User: A nanobody covers a tryptophan-rich surface of helices and loops on an ASCH domain-containing protein from Micrococcales.

Target: MRVITIRQPWAWAIIYSGKDVENRSRNIAGDYRGPVAIHAGLVGASPTDSAWLNAPLTDGPMRHADRLSVRGQIIGVVDLVGTHHWSDCLDGAFGCSPWALSDCWHIALANPRPIDPIPYKGALGLTTIADPVVLGRLRATL

Starting nanobody: DVQLQESGGGLVQAGGSLRLSCAASGSLSDALIVGWWRQAPGKEREFVARIEYDGTTTLADSVKGRFTISIDSAENTLALQMNRLKPEDTAVYYCFAIYVRTYWGQGTQVTVSS

Computed backbone of the complex, before any changes:
């Protein structure tokens, strides 16, 4: 199983809020399609990316605070179903997702499945999970 | 909970103009993405225009040069100025805003008569 590290709140949004595109400057997935564990990184979104910190949430921030505060842990699994560059998306005019950003690769994600968080040391890009304890916990939870 | 309410829709002759407005209960300047989608009868919804958190503005090719999107921070409204309207622009127009969740308005009808 592959794993990707994503800053909060975007890791939470992928699992719980219907975020179906991951935006990256490079096609880190290459030809890979299949299951991907979503790892919430130790570092949150930058202040310039943190507009969501001031946004109203359904039933207030406390309803989601424990899930949004999870760091350094795998929080769910998705299926990576495709990639395309933003320039190829223009005929769809951001039609692939409201979550898509300009001037980047769009990594399409589907079938989000939340899990009980699993401590994990993140890495850059899309990497393979080698730890048999982590793989065992993912299999038992899914 | 963020509530979005569109206004400014109506009937207009081809070549005319309309200005759509979207009032939000939450600060639009704090959103990751704000924008407009539309859906014509019997068609899939399509992207119209959006503003990203860093001010990057994108319009669909079908509306480039005719439509303008803007935020009025003082009034906390998202606007879509629609010029040189065509019958093909006839649709229900939906405001949307993405914070951590996606919020949609109820839609406003735009009808362009030939």
């Amino acid at each position: 199983m592959r794993v990707i590290t994503i800053r909060q709140p975007w890791a939470w949004a992928i699992i719980y809020s219907g975020k179906d595109v991951e935006n990256r400057s490079r096609n880190i997935a290459g030809d890979y399609r299949g299951p991907v564990a979503i790892h919430a990184g130790l570092v949150g979104a930058s202040p310039t990316d943190s507009a969501w910190l001031n946004a109203p949430l359904t039933d207030g921030p406390m309803r989601h605070a424990d899930r949004l505060s999870v760091r350094g842990q795998i929080i769910g699994v998705v299926d990576l179903v495709g990639t395309h560059h933003w320039s190829d998306c223009l005929d769809g005019a951001f039609g692939c997702s409201p979550w898509a950003l300009s001037d980047c690769w769009h990594i399409a994600l589907a079938n989000p499945r939340p899990i009980d968080p699993i401590p994990y040391k993140g890495a850059l890009g899309l990497t393979t999970i080698a730890d048999p304890v982590v793989l065992g916990r993912l299999r038992a939870t899914l | 909970d963020v509530q979005l309410q569109e206004s400014g829709g109506g009937l207009v002759q081809a070549g005319g103009s309309l200005r759509l407005s979207c009032a939000a209960s939450g600060s639009l300047s704090d959103a990751l993405i704000v924008g407009w989608w539309r859906q014509a009868p019997g068609k899939e919804r399509e992207f119209v225009a959006r503003i990203e958190y860093d001010g990057t503005t994108t319009l669909a090719d079908s509306v480039k040069g005719r439509f303008t999107i803007s935020i009025d921070s003082a009034e906390n409204t998202l606007a879509l100025q629609m010029n040189r309207l065509k019958p093909e622009d006839t649709a229900v127009y939906y405001c949307f805003a993405i914070y951590v969740r996606t919020y949609w308005g109820q839609g406003t009808q735009v009808t362009v008569s030939s």

How should I read the mutations?

Model: All structures and outcomes here come from computation, with nothing measured. Each round mutates the nanobody and compares it with the incumbent, the best design so far. Numbering is sequential along each chain, rather than by an antibody scheme.

User: Give me a call on Arg50Pro: keep, cut, or indifferent?

Model: Cut; predicted binding worsens. Arg50 in CDR2 rests against target Leu101, and the variant finds no reliable pose. Proline probably lacks the reach and may strain the backbone.

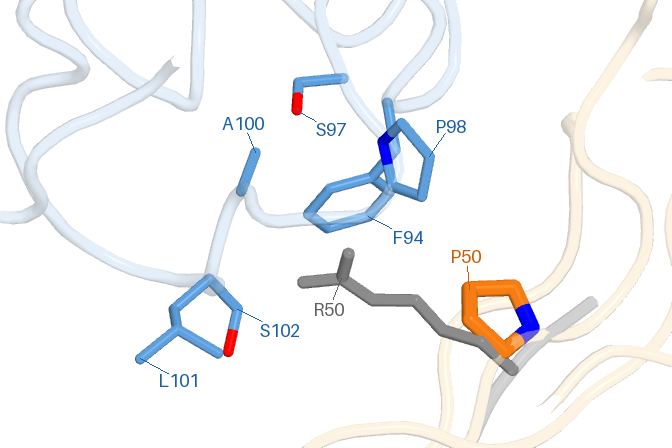
Arg50Pro overlaid on the incumbent's pose near target Phe94 and Leu101, with the old side chain gray, the new orange and target residues blue. Each close-up shows one of several predicted models, with close polar atoms joined by dashes; a bond that most other predictions lack is treated as absent in the text.

User: Might Leu32Ile/Ile33Trp bind more poorly?

Model: Yes, poorer binding is expected. Both original CDR1 residues touch target Trp99, and Leu32 also meets Trp10. The variant's placement is uncertain, and neither mutation can be blamed alone.

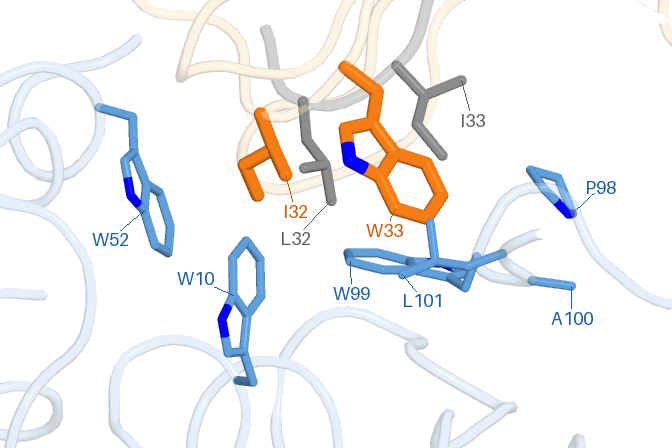
Leu32Ile/Ile33Trp near target Trp10 and Trp99.

User: Is Ile33Thr/Val100Phe a gain-of-affinity change?

Model: No, it reduces predicted affinity. Val100 in CDR3 nestles against target Trp12 and Leu57, its backbone hydrogen-bonding to Ser17. No dependable pose emerges; phenylalanine may crowd that site, or polar threonine may suit target Trp99 poorly.

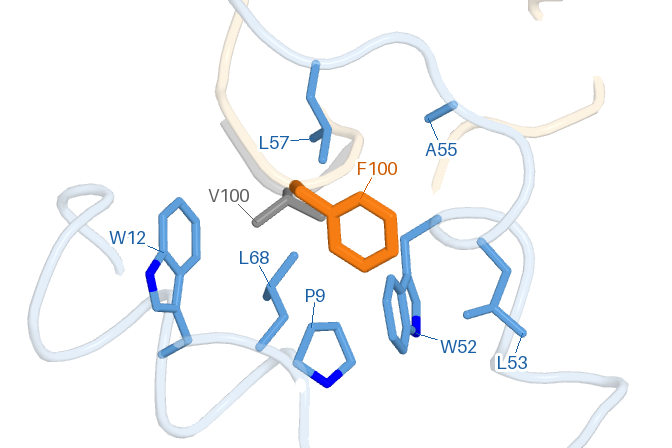
Val100Phe overlaid on the incumbent's pose near target Trp12 and Leu57.

User: What is the call on Ile33Ala?

Model: Cut; modelled binding worsens. The variant has no convincing placement, perhaps because alanine is too short to replace isoleucine against target Trp99.

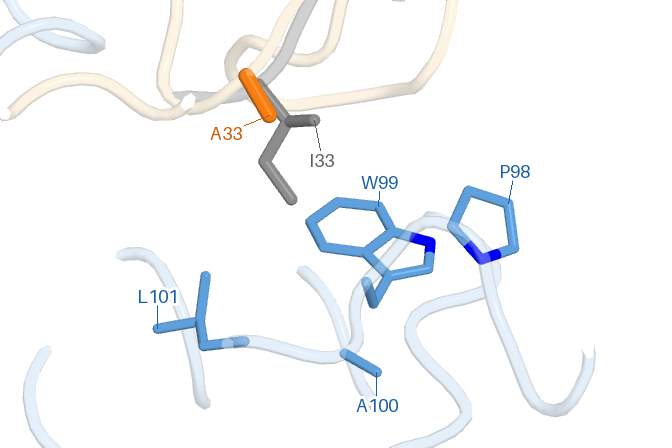
Ile33Ala overlaid on the incumbent's pose near target Trp99.

User: Might Thr102Val bind more poorly?

Model: No, it should bind better, and it becomes the incumbent. Thr102 in CDR3 only grazes target Ser17, whereas valine sits against Trp99. Trading a hydroxyl for a methyl plausibly suits that aromatic ring. The pose also shifts, taking binder Leu32 and Ile33 off target Trp99.

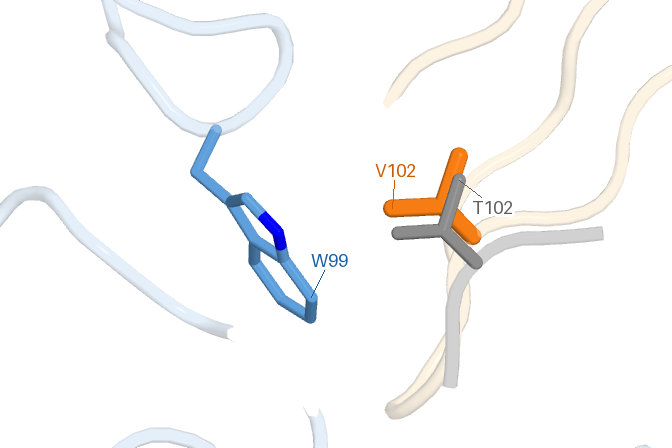
Thr102Val beside target Trp99.

User: Does Thr58Asn/Arg101Ala gain affinity?

Model: No, predicted affinity is about unchanged, so the incumbent stays. CDR2 position 58 touches target Phe94 either way. In CDR3, Arg101 hydrogen-bonds to the backbone of target Pro61 and leans on Met62, while alanine merely brushes Ser17 and Trp99. Binder Tyr53 also leaves target Trp52. Those lost contacts seem dispensable.

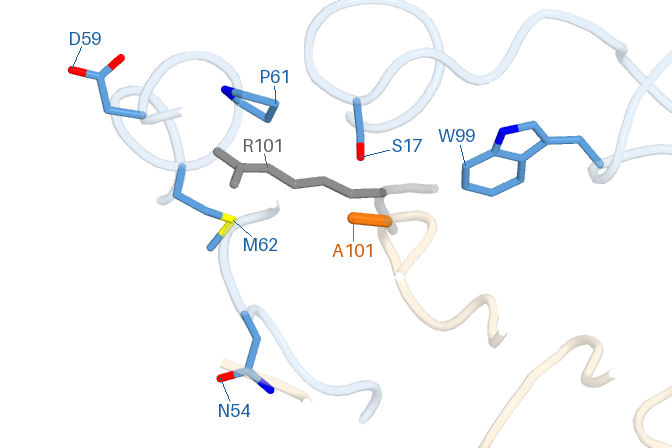
Arg101Ala near target Ser17, Pro61, Met62 and Trp99.

User: Keep, cut, or indifferent on Leu32Tyr?

Model: Keep; predicted binding improves, making this the incumbent. Leu32 now touches target Trp52; tyrosine retains that and adds Trp10 and Leu101. Its broad ring probably covers this hydrophobic patch more fully.

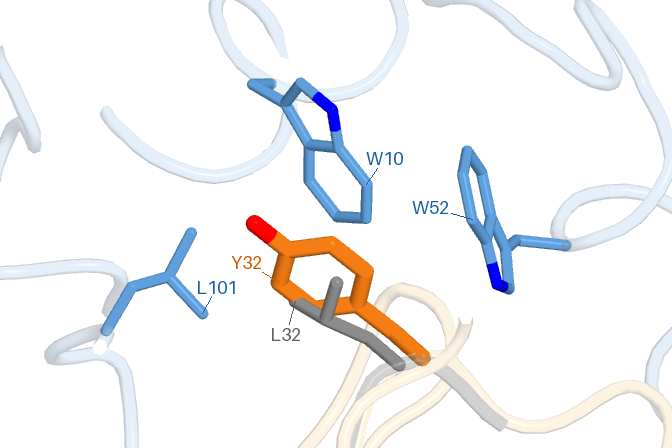
Leu32Tyr among target Trp10, Trp52 and Leu101.

User: Would Arg101Ser be expected to bind more poorly?

Model: No; binding should be similar, and the incumbent stands. Arginine's contact with target Pro61 gives way to hydrogen bonds with Ser17. Binder Phe96 gains target Pro98, while binder Val2 loses target Pro56. The exchanges apparently balance.

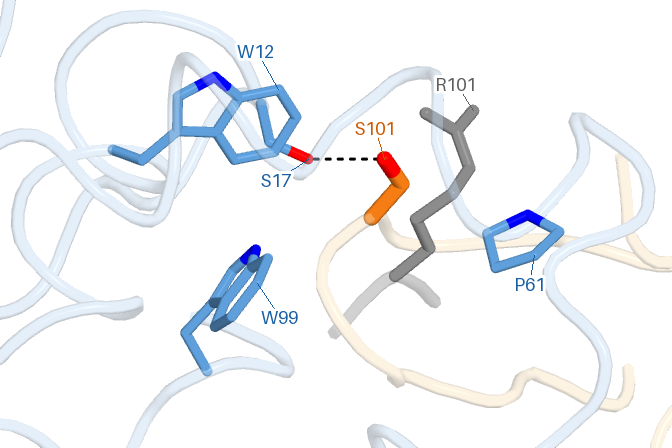
Arg101Ser near target Ser17 and Pro61.

User: Is Arg50Ile a gain-of-affinity substitution?

Model: No, predicted affinity falls sharply. In the incumbent, Arg50 lies against target Phe94 and hydrogen-bonds to the backbone of Ala100. Isoleucine's side chain cannot donate that bond, which may explain why no reliable pose appears.

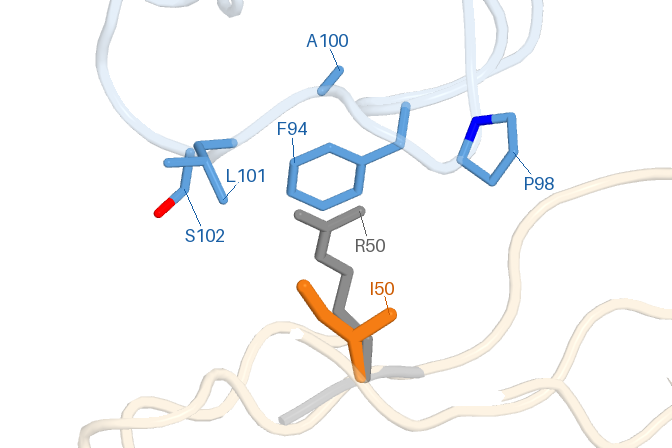
Arg50Ile overlaid on the incumbent's pose near target Phe94 and Ala100.

User: Your call on Arg50Ser/Arg101Lys?

Model: Cut; computed binding is much worse. Without a trustworthy pose, the arginines' contacts with target Phe94, Ala100 and Pro61 have no clear replacement. Position 101 has tolerated substitution, so the short serine at 50 is the likelier cause, though this pair cannot prove it.

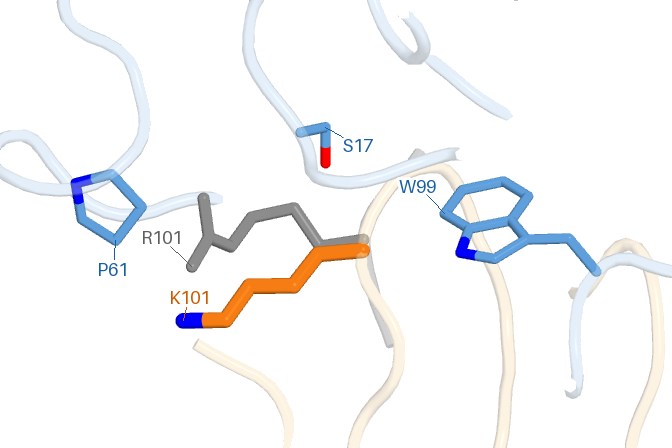
Arg101Lys overlaid on the incumbent's pose near target Ser17 and Pro61.

User: Might Ile98Tyr/Tyr99Met bind more poorly?

Model: Yes, far poorer binding is expected. In CDR3, Ile98 contacts target Pro98 and Trp99, and Tyr99 covers target Ala55. The variant's placement is unresolved, so contacts cannot say which mutation hurts.

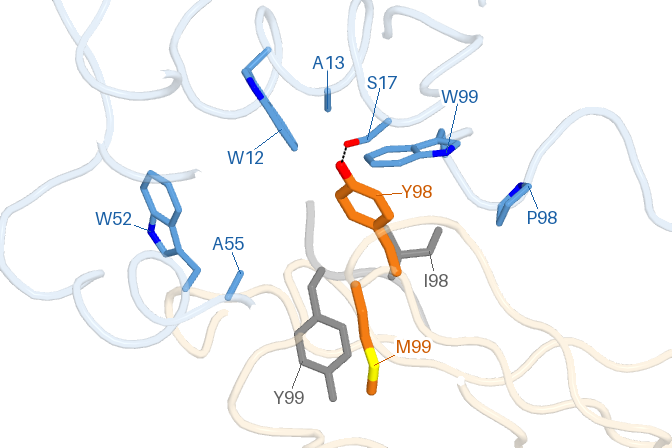
Ile98Tyr/Tyr99Met near target Ala55, Pro98 and Trp99.

User: Does Arg50Phe raise affinity?

Model: No, it greatly reduces predicted affinity, leaving no credible pose. A ring could in principle pack with target Phe94, but cannot hydrogen-bond to Ala100. Every replacement so far suggests that arginine's length and polar tip matter together.

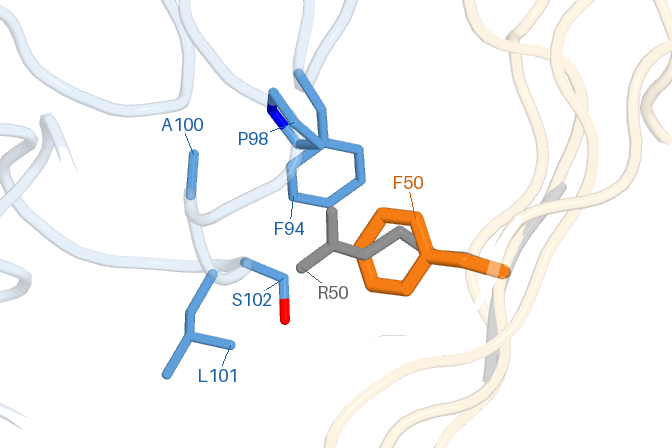
Arg50Phe overlaid on the incumbent's pose near target Phe94 and Ala100.

User: Keep, cut, or indifferent on Val100Leu/Arg101Ala?

Model: Keep; modelled binding improves, and the pair joins the incumbent. Leucine preserves valine's contacts with target Pro9, Trp12 and Leu53 and the backbone bond to Ser17, and extends to Leu57 and Leu68. Ala101 gives up target Pro61, just skimming Ser17 and Trp99. Better filling of the hydrophobic pocket is plausible, but leucine is not tested alone.

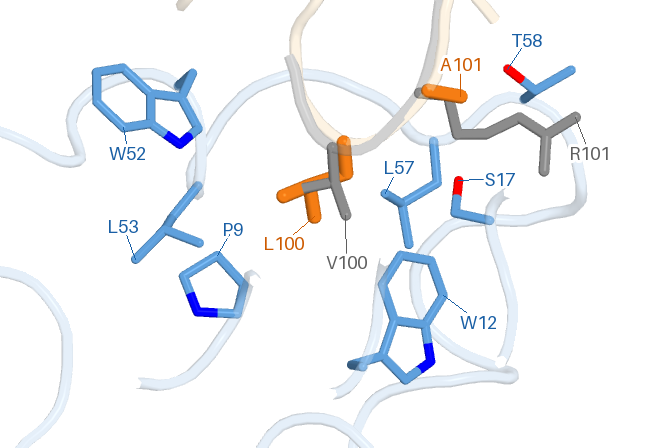
Val100Leu/Arg101Ala near target Pro9, Trp12, Ser17, Leu53 and Leu57.

User: Could Glu52Ala/Leu100Arg bind more poorly?

Model: Yes, it should bind much more poorly. Glu52 in CDR2 touches target Leu101 and hydrogen-bonds to Ser102; alanine makes no lasting contact. Arg100 adds hydrogen bonds to the backbones of target Trp52, Leu53 and Ala55, but loses Pro9, Trp12 and Leu68. Binder Tyr32 also leaves target Leu101, though binder Trp37 and Phe96 gain contacts. Either removing glutamate's bonds or putting charge in a greasy pocket could be responsible.

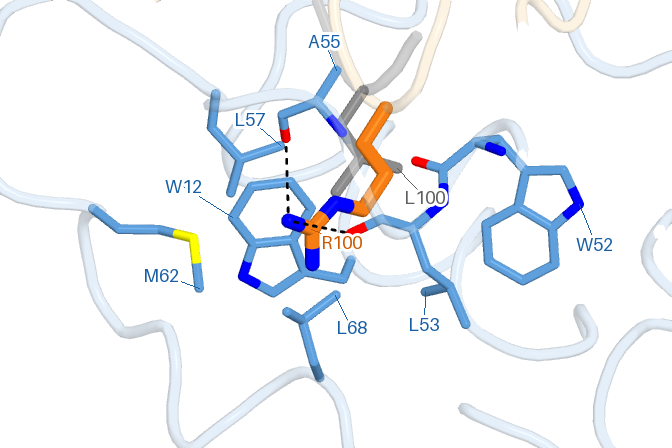
Leu100Arg near target Trp12, Trp52, Leu53 and Ala55.

User: Is Asp30Arg/Ile98Arg a gain-of-affinity change?

Model: Yes, predicted affinity improves, giving a new incumbent. Asp30 in CDR1 touches target Ala51 and shares a backbone hydrogen bond with Trp52; arginine only skims Trp52 and Asn54. Arg98 loses target Pro98 but keeps Trp99, possibly through a cation–π interaction. Framework Trp37 gains target Gly95 and Ser97, while framework Glu46 approaches the like-charged target Asp91. Binder Ile33 and Leu100 lose target Leu101 and Leu68, respectively. These mixed changes don't clearly explain the gain, and neither mutation is isolated.

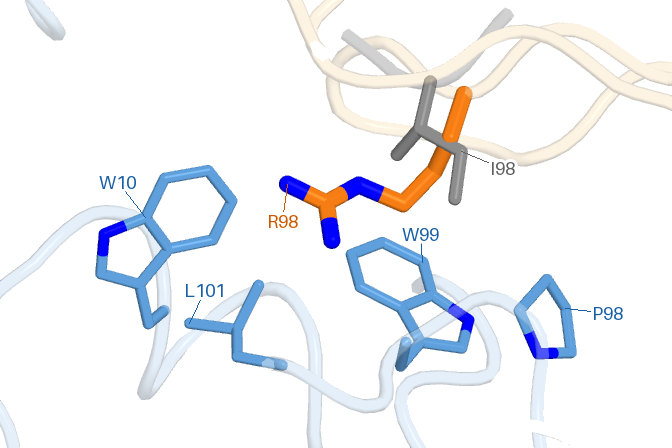
Ile98Arg near target Pro98 and Trp99.

User: What is the call on Leu100Phe?

Model: Cut; predicted binding worsens greatly. Phenylalanine keeps target Pro9 and Trp12 and reaches Ala13 and Leu68, but loses Trp10, Leu53 and the backbone bond to Ser17. Binder Trp104 gains target Pro98. The rigid ring probably fits poorly enough to displace CDR3's backbone.

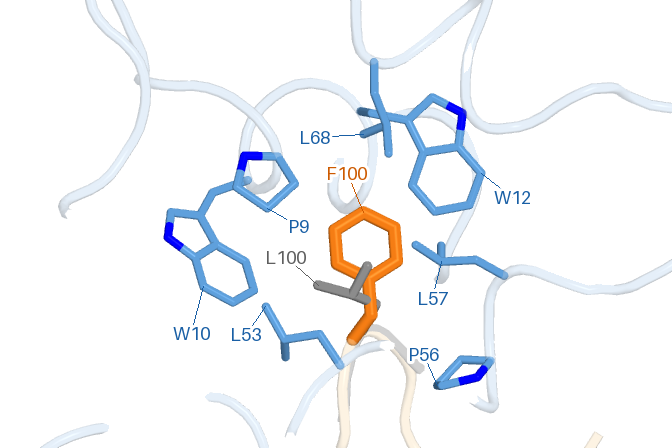
Leu100Phe near target Pro9, Trp10, Trp12, Leu53 and Leu68.

User: Might Thr58Asn bind more poorly?

Model: No; binding should be similar, so the incumbent remains. Both side chains rest on target Phe94, suggesting either small polar residue serves.

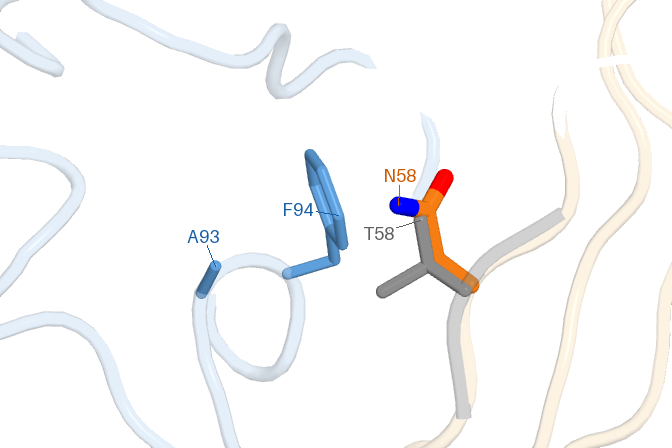
Thr58Asn beside target Ala93 and Phe94.

User: Which design comes out best?

Model: The one carrying Asp30Arg/Leu32Tyr/Ile98Arg/Val100Leu/Arg101Ala/Thr102Val. It is predicted to bind far better than the start, with a confidently modelled interface.

Final nanobody: DVQLQESGGGLVQAGGSLRLSCAASGSLSRAYIVGWWRQAPGKEREFVARIEYDGTTTLADSVKGRFTISIDSAENTLALQMNRLKPEDTAVYYCFARYLAVYWGQGTQVTVSS

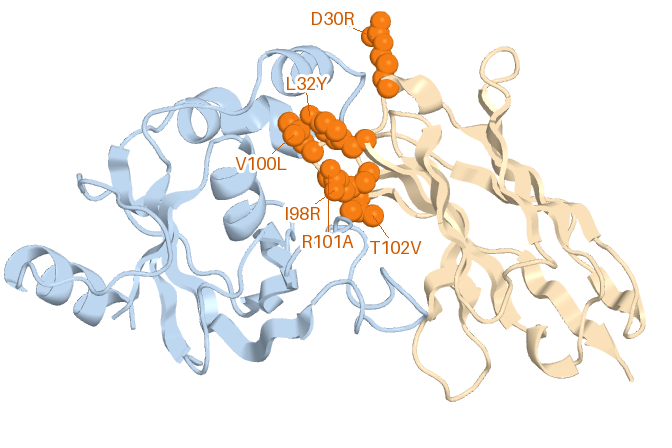
The final complex, with the target pale blue, the nanobody pale orange and side chains differing from the start as orange spheres.

User: What does this target want from a binder?

Model: The predictions favor a medium aliphatic side chain, Leu100, against target Pro9, Trp10, Trp12 and Leu53, with its backbone bonded to Ser17. They favor Arg50 spanning target Phe94 and the Ala100 backbone, aromatic Tyr32 on target Trp10, and nonpolar Val102 against target Pro98 and Trp99. Arg98 also meets that tryptophan, though its benefit is seen only alongside Arg30. Binder positions 58 and 101 tolerate the small residues tried.

The predictions argue against replacing Arg50, placing phenylalanine at 100 or, in the starting pose, shrinking Ile33. Losing Glu52 or Tyr99, or putting arginine at 100, also looks risky, though that evidence comes only from paired mutations.